# Mutations in a minibinder against bacterial glutamyl-tRNA amidotransferase

The binder covered a mostly helical surface of bacterial glutamyl-tRNA amidotransferase, where leucine and methionine side chains lay among charged and polar ones.

Target sequence: MSILADLQESVKSALKAGDRERVMALRMIVCELQKEAKQVRQELDEAAEQRVLLRELRRREESIEAFRAGGREDLASHEEYAVALIEDLLPKQMDETELSDLIERAVADTGASSIKDMGKVMAAIMSQGGVRVDGKLASRLVKERLSA

Starting binder, 86 residues: SELGNLSDEEVDEEEKEFYKDLKKYEKDSEKLVKKLEKLKKKGSKGSKKLMLKYARKFAKKYPLFTHEFFVKNKVQFPEIRKVEPQ

The two are predicted to dock like this:
Amino acid sequence: MSILADLQESVKSALKAGDRERVMALRMIVCELQKEAKQVRQELDEAAEQRVLLRELRRREESIEAFRAGGREDLASHEEYAVALIEDLLPKQMDETELSDLIERAVADTGASSIKDMGKVMAAIMSQGGVRVDGKLASRLVKERLSA
Amino acid sequence: SELGNLSDEEVDEEEKEFYKDLKKYEKDSEKLVKKLEKLKKKGSKGSKKLMLKYARKFAKKYPLFTHEFFVKNKVQFPEIRKVEPQ
Repeated sequence: MSILADLQESVKSALKAGDRERVMALRMIVCELQKEAKQVRQELDEAAEQRVLLRELRRREESIEAFRAGGREDLASHEEYAVALIEDLLPKQMDETELSDLIERAVADTGASSIKDMGKVMAAIMSQGGVRVDGKLASRLVKERLSA
Repeated sequence: SELGNLSDEEVDEEEKEFYKDLKKYEKDSEKLVKKLEKLKKKGSKGSKKLMLKYARKFAKKYPLFTHEFFVKNKVQFPEIRKVEPQ
């Protein structure tokens, strides 16, 4: 089931519960996913949905910084509610054990044997792990694994 | 239901109304952005005041969408940052 479909059901549940703050925040996230689907003229796969959510997360984090710099803590707090919702929609980041297992599989699948193959390994990792992969940690671990 | 929460039919009707309002908002927001772009190019004190006037009128018409509009447009149009999101 898609993130968009799950969110649309969550909007309905929040409406039934009378939770207007949650309805408002969820609707804005739904609208962003729908805009992207319209722009590309097809339903989004899970990876595309997650990229939209990450883009929205970064935009809202940027707004928090700007609002606080301008002395608008009230607006910053409103944005933090939305950030928390978006973070809960994204999968938890892989720990080092999960990431090490993914790296070993990617090395095996790509036939990588040296640092020159780092690009192939990273592409495989990001394809499999998506938003769950801490890119800096993965890059460091892959570099260590491929260094001989 | 005696709980005062919305029934399934009330939820469906509220969703229809929301998407109807969203469609109107999207069309009018595009028009407003174009007006703001023209006024920004002029750059006069009068143009800045008019940008504020249009942005305030838009916020009254679309209270549900005001926050989202200004968050998306605050970098390009710093002149409208004084308009309070709803």

All structures and binding outcomes here were computed, with no measurements behind them. Each step tested one binder mutation against the reference, meaning the best design up to that point.

## Step 1: His67 to Arg

The His67 to Arg change was predicted to be neutral for binding. In helix 3, histidine had rested against target His78 and Glu79, hydrogen bonding to the latter. Arginine touched and hydrogen bonded to His78 alone, perhaps an even trade. The starting design remained the reference.

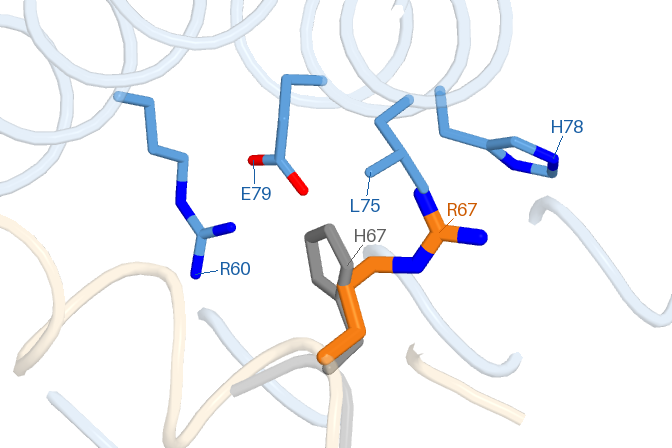
His67 to Arg, with the old side chain in gray, the new in orange, and target Arg60, Leu75, His78 and Glu79 in blue. In every panel, a dashed line is a polar contact in that particular model; some don't hold up in repeat predictions, and the text doesn't count them.

## Step 2: Phe18 to Gln

The Phe18 to Gln mutant was expected to bind far less avidly than the reference. The helix 1 ring had lain against target Arg27, Met28 and Cys31. With glutamine, the complex could not be modelled reliably. A smaller, polar side chain presumably could not replace that hydrophobic packing, and Phe18 stayed.

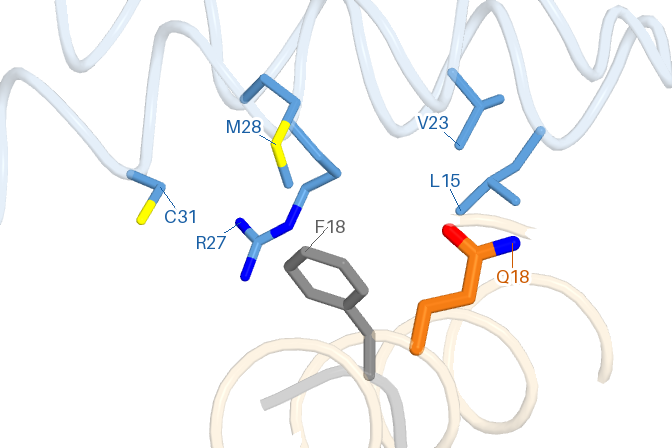
Phe18 to Gln, with target Arg27, Met28 and Cys31.

## Step 3: Leu6 to Pro

The prediction for Leu6 to Pro amounted to a neutral change. Proline preserved this loop's contact with target Leu15 and added Lys16. Salt bridges also formed from binder Asp12 and Glu14 to target Lys12 and Arg27, respectively, without evident benefit. Leucine was retained.

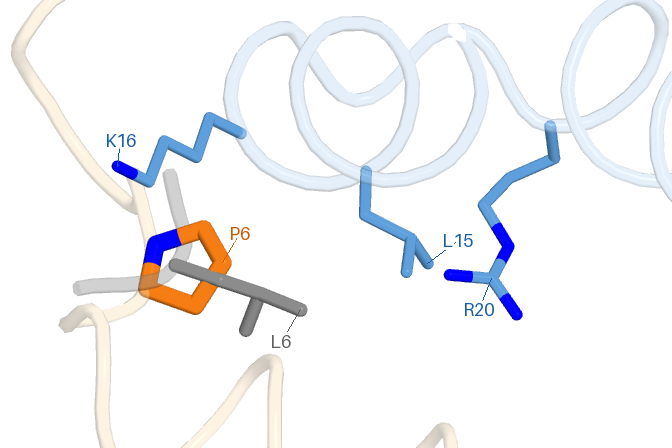
Leu6 to Pro, beside target Leu15, Lys16 and Arg20.

## Step 4: His67 to Tyr

With His67 to Tyr in the binder, predicted affinity held. Tyrosine reproduced histidine's contacts, including the hydrogen bond to target Glu79. It also reached target Leu75, but binder Pro85 lost that contact, possibly cancelling any gain. The reference was unchanged.

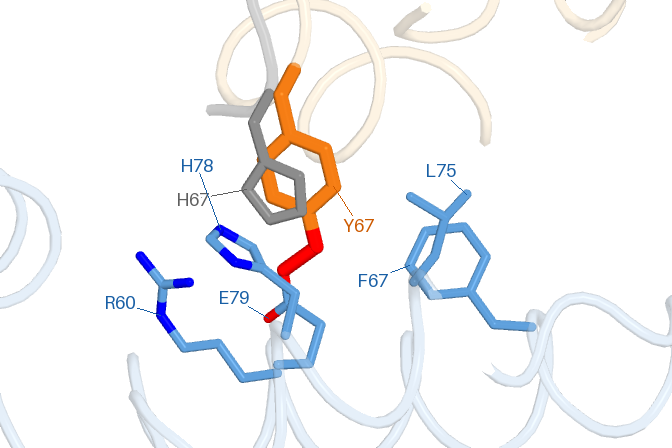
His67 to Tyr, with target Leu75, His78 and Glu79.

## Step 5: Val71 to Ser

The Val71 to Ser change helped predicted binding. From helix 3, valine had only grazed target Arg59, Ser63 and Glu79. Serine hydrogen bonded to all three, with backbone hydrogen bonds to the first two as well, suggesting that a small hydroxyl suited this polar patch. Binder Phe18 also gained contact with target Met24. This mutant became the reference.

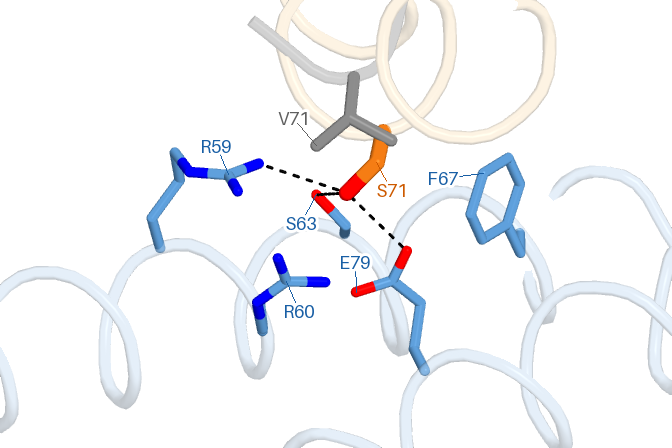
Val71 to Ser, among target Arg59, Ser63 and Glu79.

## Step 6: Glu15 to Trp

The Glu15 to Trp mutant was predicted to bind less avidly than the reference. In helix 1, glutamate had touched target Leu15 and formed a salt bridge with Arg27. Tryptophan instead leaned on target Val11, Arg27 and Val30, while neighboring binder residues lost contacts with target Leu15, Arg20 and Met28. Added bulk and the lost polar pairing may both have contributed. The mutation was dropped.

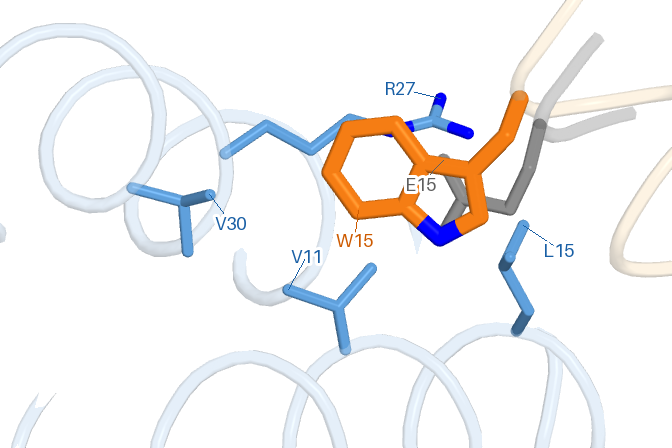
Glu15 to Trp, with target Val11, Leu15, Arg27 and Val30.

## Step 7: Ser71 to Tyr

The computed result for Ser71 to Tyr was a setback. The ring lay against target Arg59, Arg60 and Ser63 but made none of serine's hydrogen bonds, and binder Glu68 lost its salt bridge to target Arg59. A hydroxyl apparently helped here only on a short side chain. Ser71 was kept.

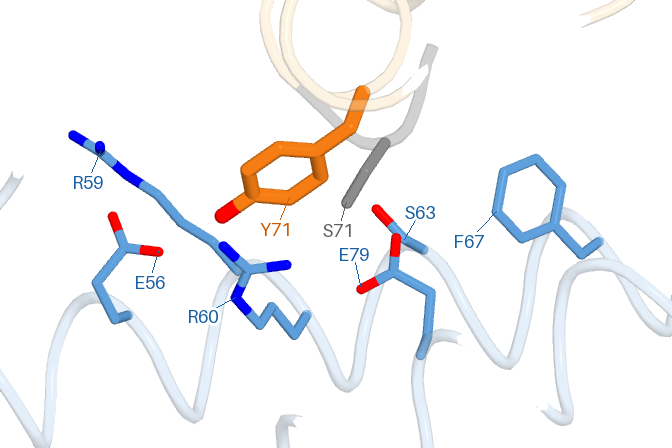
Ser71 to Tyr, with target Arg59, Arg60, Ser63 and Glu79.

## Step 8: Leu64 to Val

When Leu64 to Val was introduced, modelled affinity stayed about level. Valine in helix 3 settled against target Met24, which leucine had only brushed. The added contact seemed to matter little, and the mutation was not carried forward.

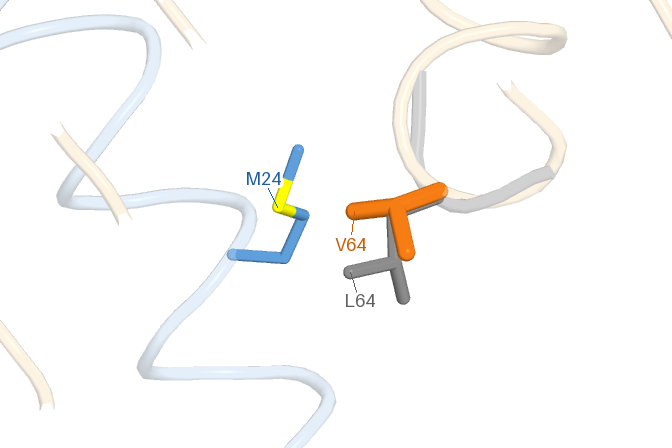
Leu64 to Val, beside target Met24.

## Step 9: Val75 to Lys

The Val75 to Lys change made little difference to predicted binding. This helix 3 valine had scarcely reached target Glu62 and Ala66, whereas lysine formed a salt bridge with Glu62. The cost of shedding water may have offset that attraction. Valine stayed.

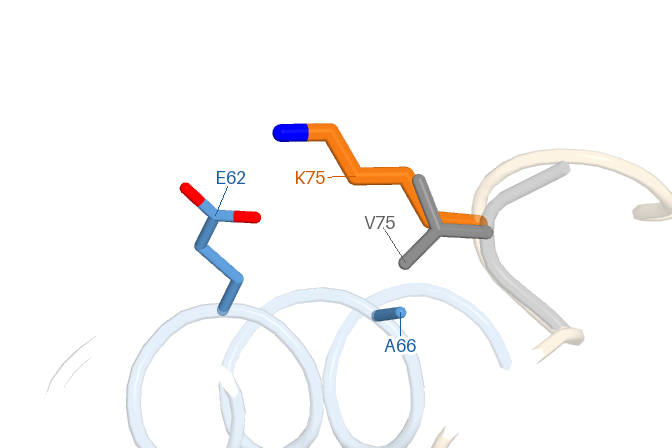
Val75 to Lys, near target Glu62 and Ala66.

## Step 10: Glu15 to Gln

The Glu15 to Gln mutant was expected to bind much as the reference did. Glutamine still touched target Leu15 and replaced the salt bridge to Arg27 with a hydrogen bond. Taken with the tryptophan result, this suggested that size and a polar contact mattered more than charge. Glu15 was retained.

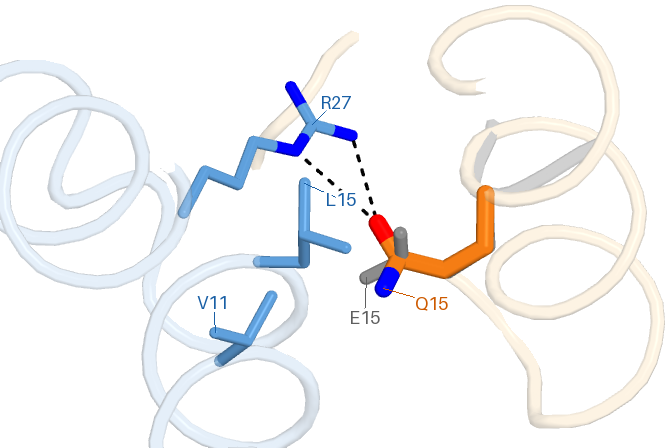
Glu15 to Gln, with target Val11, Leu15 and Arg27.

## Step 11: Glu68 to Asp

Glu68 to Asp came out as a neutral change in the prediction. The shorter helix 3 side chain still touched target Met28 but lost salt bridges to Arg59 and Arg60. It also escaped the like charge of target Glu56, which may have compensated. The reference stood.

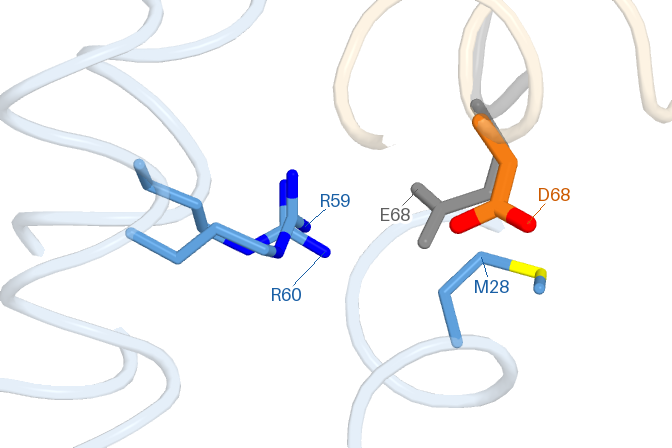
Glu68 to Asp, with target Met28, Arg59 and Arg60.

## Step 12: Lys74 to Val

With Lys74 to Val in the binder, predicted affinity rose sharply. In helix 3, lysine had touched target Phe67 while holding its positive charge near Arg72. Valine removed that charge and nestled against target Ser63, Ala66 and Phe67. Binder Arg81 gained contacts with target Ala66, Phe67 and Gly70, although binder Ser71 lost one hydrogen bond to target Ser63.

Relief of repulsion and better nonpolar packing were both plausible causes, and this mutation could not separate them. The design carrying Ser71 and Val74 became the reference.

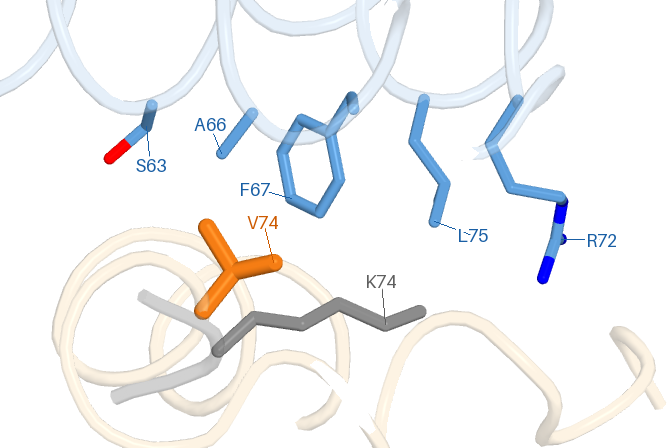
Lys74 to Val, with target Ser63, Ala66, Phe67 and Arg72.

## Step 13: His67 to Arg

On the new reference, the His67 to Arg change was again predicted to be neutral. Histidine had touched target Leu75, His78 and Glu79, hydrogen bonding to the last two, while arginine merely rested against His78. The contacts did not explain why that loss was tolerated. Histidine stayed.

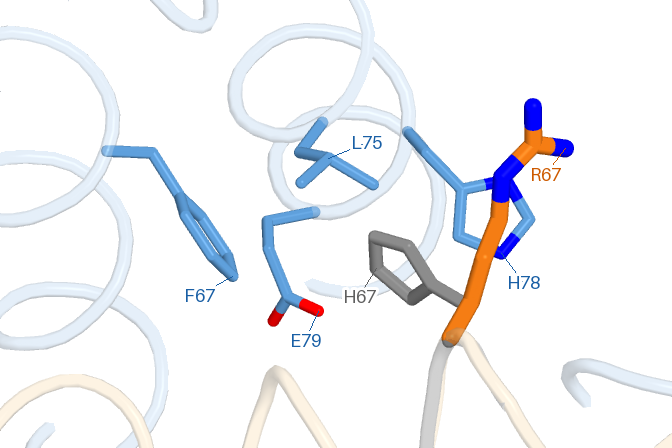
His67 to Arg, with target Phe67, Leu75, His78 and Glu79.

## Step 14: Lys82 to Glu

The Lys82 to Glu mutant was expected to bind about as avidly as the reference. Both helix 4 side chains only skimmed target Arg72, probably too loosely for the charge reversal to count. Lysine was kept.

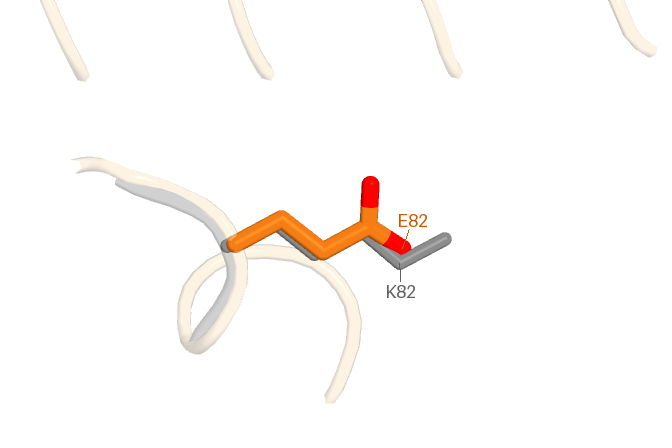
Lys82 to Glu, with no target residue close enough to be drawn.

## Step 15: Arg81 to Ile

The computed result for Arg81 to Ile was neutral. In helix 4, isoleucine gave up arginine's hydrogen bond to the target Ala66 backbone and its contact with Gly70. It lay against target Phe67, Arg72 and Leu75, keeping the backbone hydrogen bond to Arg72. New packing may have balanced the losses, and the mutation was not adopted.

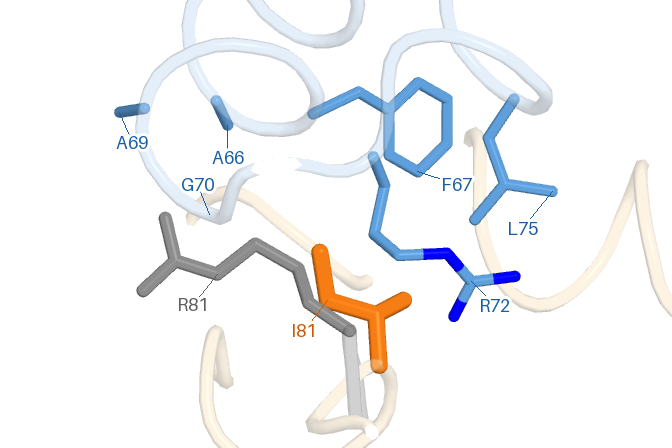
Arg81 to Ile, with target Ala66, Phe67, Gly70, Arg72 and Leu75.

## Step 16: Lys72 to Tyr

When Lys72 to Tyr was introduced, predicted affinity held. This helix 3 position stayed against target Arg59, and its salt bridge with target Glu32 became a hydrogen bond. Removing a like charge near target Lys35 may have evened the exchange. Lys72 remained.

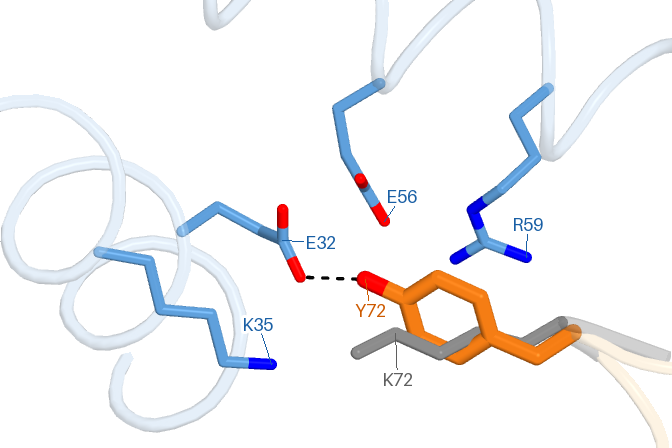
Lys72 to Tyr, with target Glu32, Lys35 and Arg59.

## Step 17: Asn5 to His

The Asn5 to His change was neutral for modelled binding. In the N-terminal loop, asparagine had shared a backbone-to-backbone hydrogen bond with target Lys16, which histidine hardly reached. That peripheral bond appeared dispensable, and the reference was unchanged.

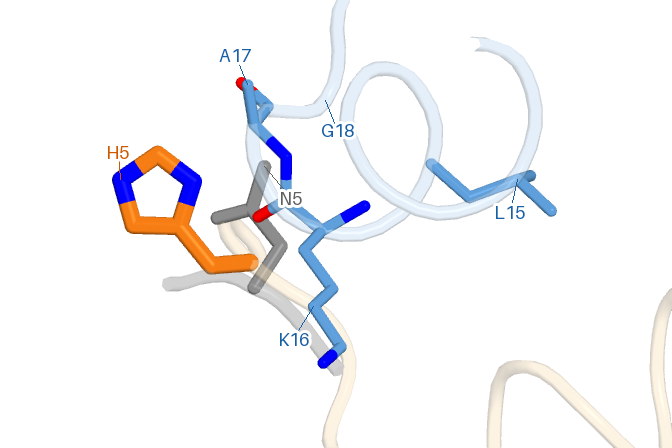
Asn5 to His, near target Leu15, Lys16 and Ala17.

## The final design

The best design carried Val71 to Ser and Lys74 to Val. It was predicted to bind far better than the start, with a confidently modelled interface.

Final sequence: SELGNLSDEEVDEEEKEFYKDLKKYEKDSEKLVKKLEKLKKKGSKGSKKLMLKYARKFAKKYPLFTHEFFSKNVVQFPEIRKVEPQ

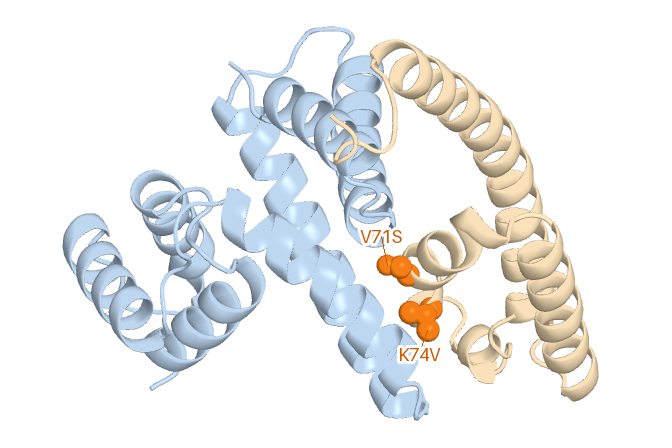
The final complex, with the target in pale blue, the binder in pale orange, and binder Ser71 and Val74 as orange spheres.

## What the target wanted from a binder

Binder helices 1 and 3 carried most of the interface. In helix 1, the predictions favored an aromatic Phe18 against target Met24, Arg27, Met28 and Cys31, and glutamate or glutamine at position 15 facing target Arg27. In helix 3, they favored a small hydrogen-bonding residue at 71, near target Arg59 and Glu79, and a compact nonpolar one at 74, against target Ala66 and Phe67.

The predictions argued against glutamine at binder position 18, bulky rings at 15 or 71, and lysine at 74 beside target Arg72. The other positions tested tolerated their substitutions, and an extra salt bridge or packing contact there brought no clear predicted gain.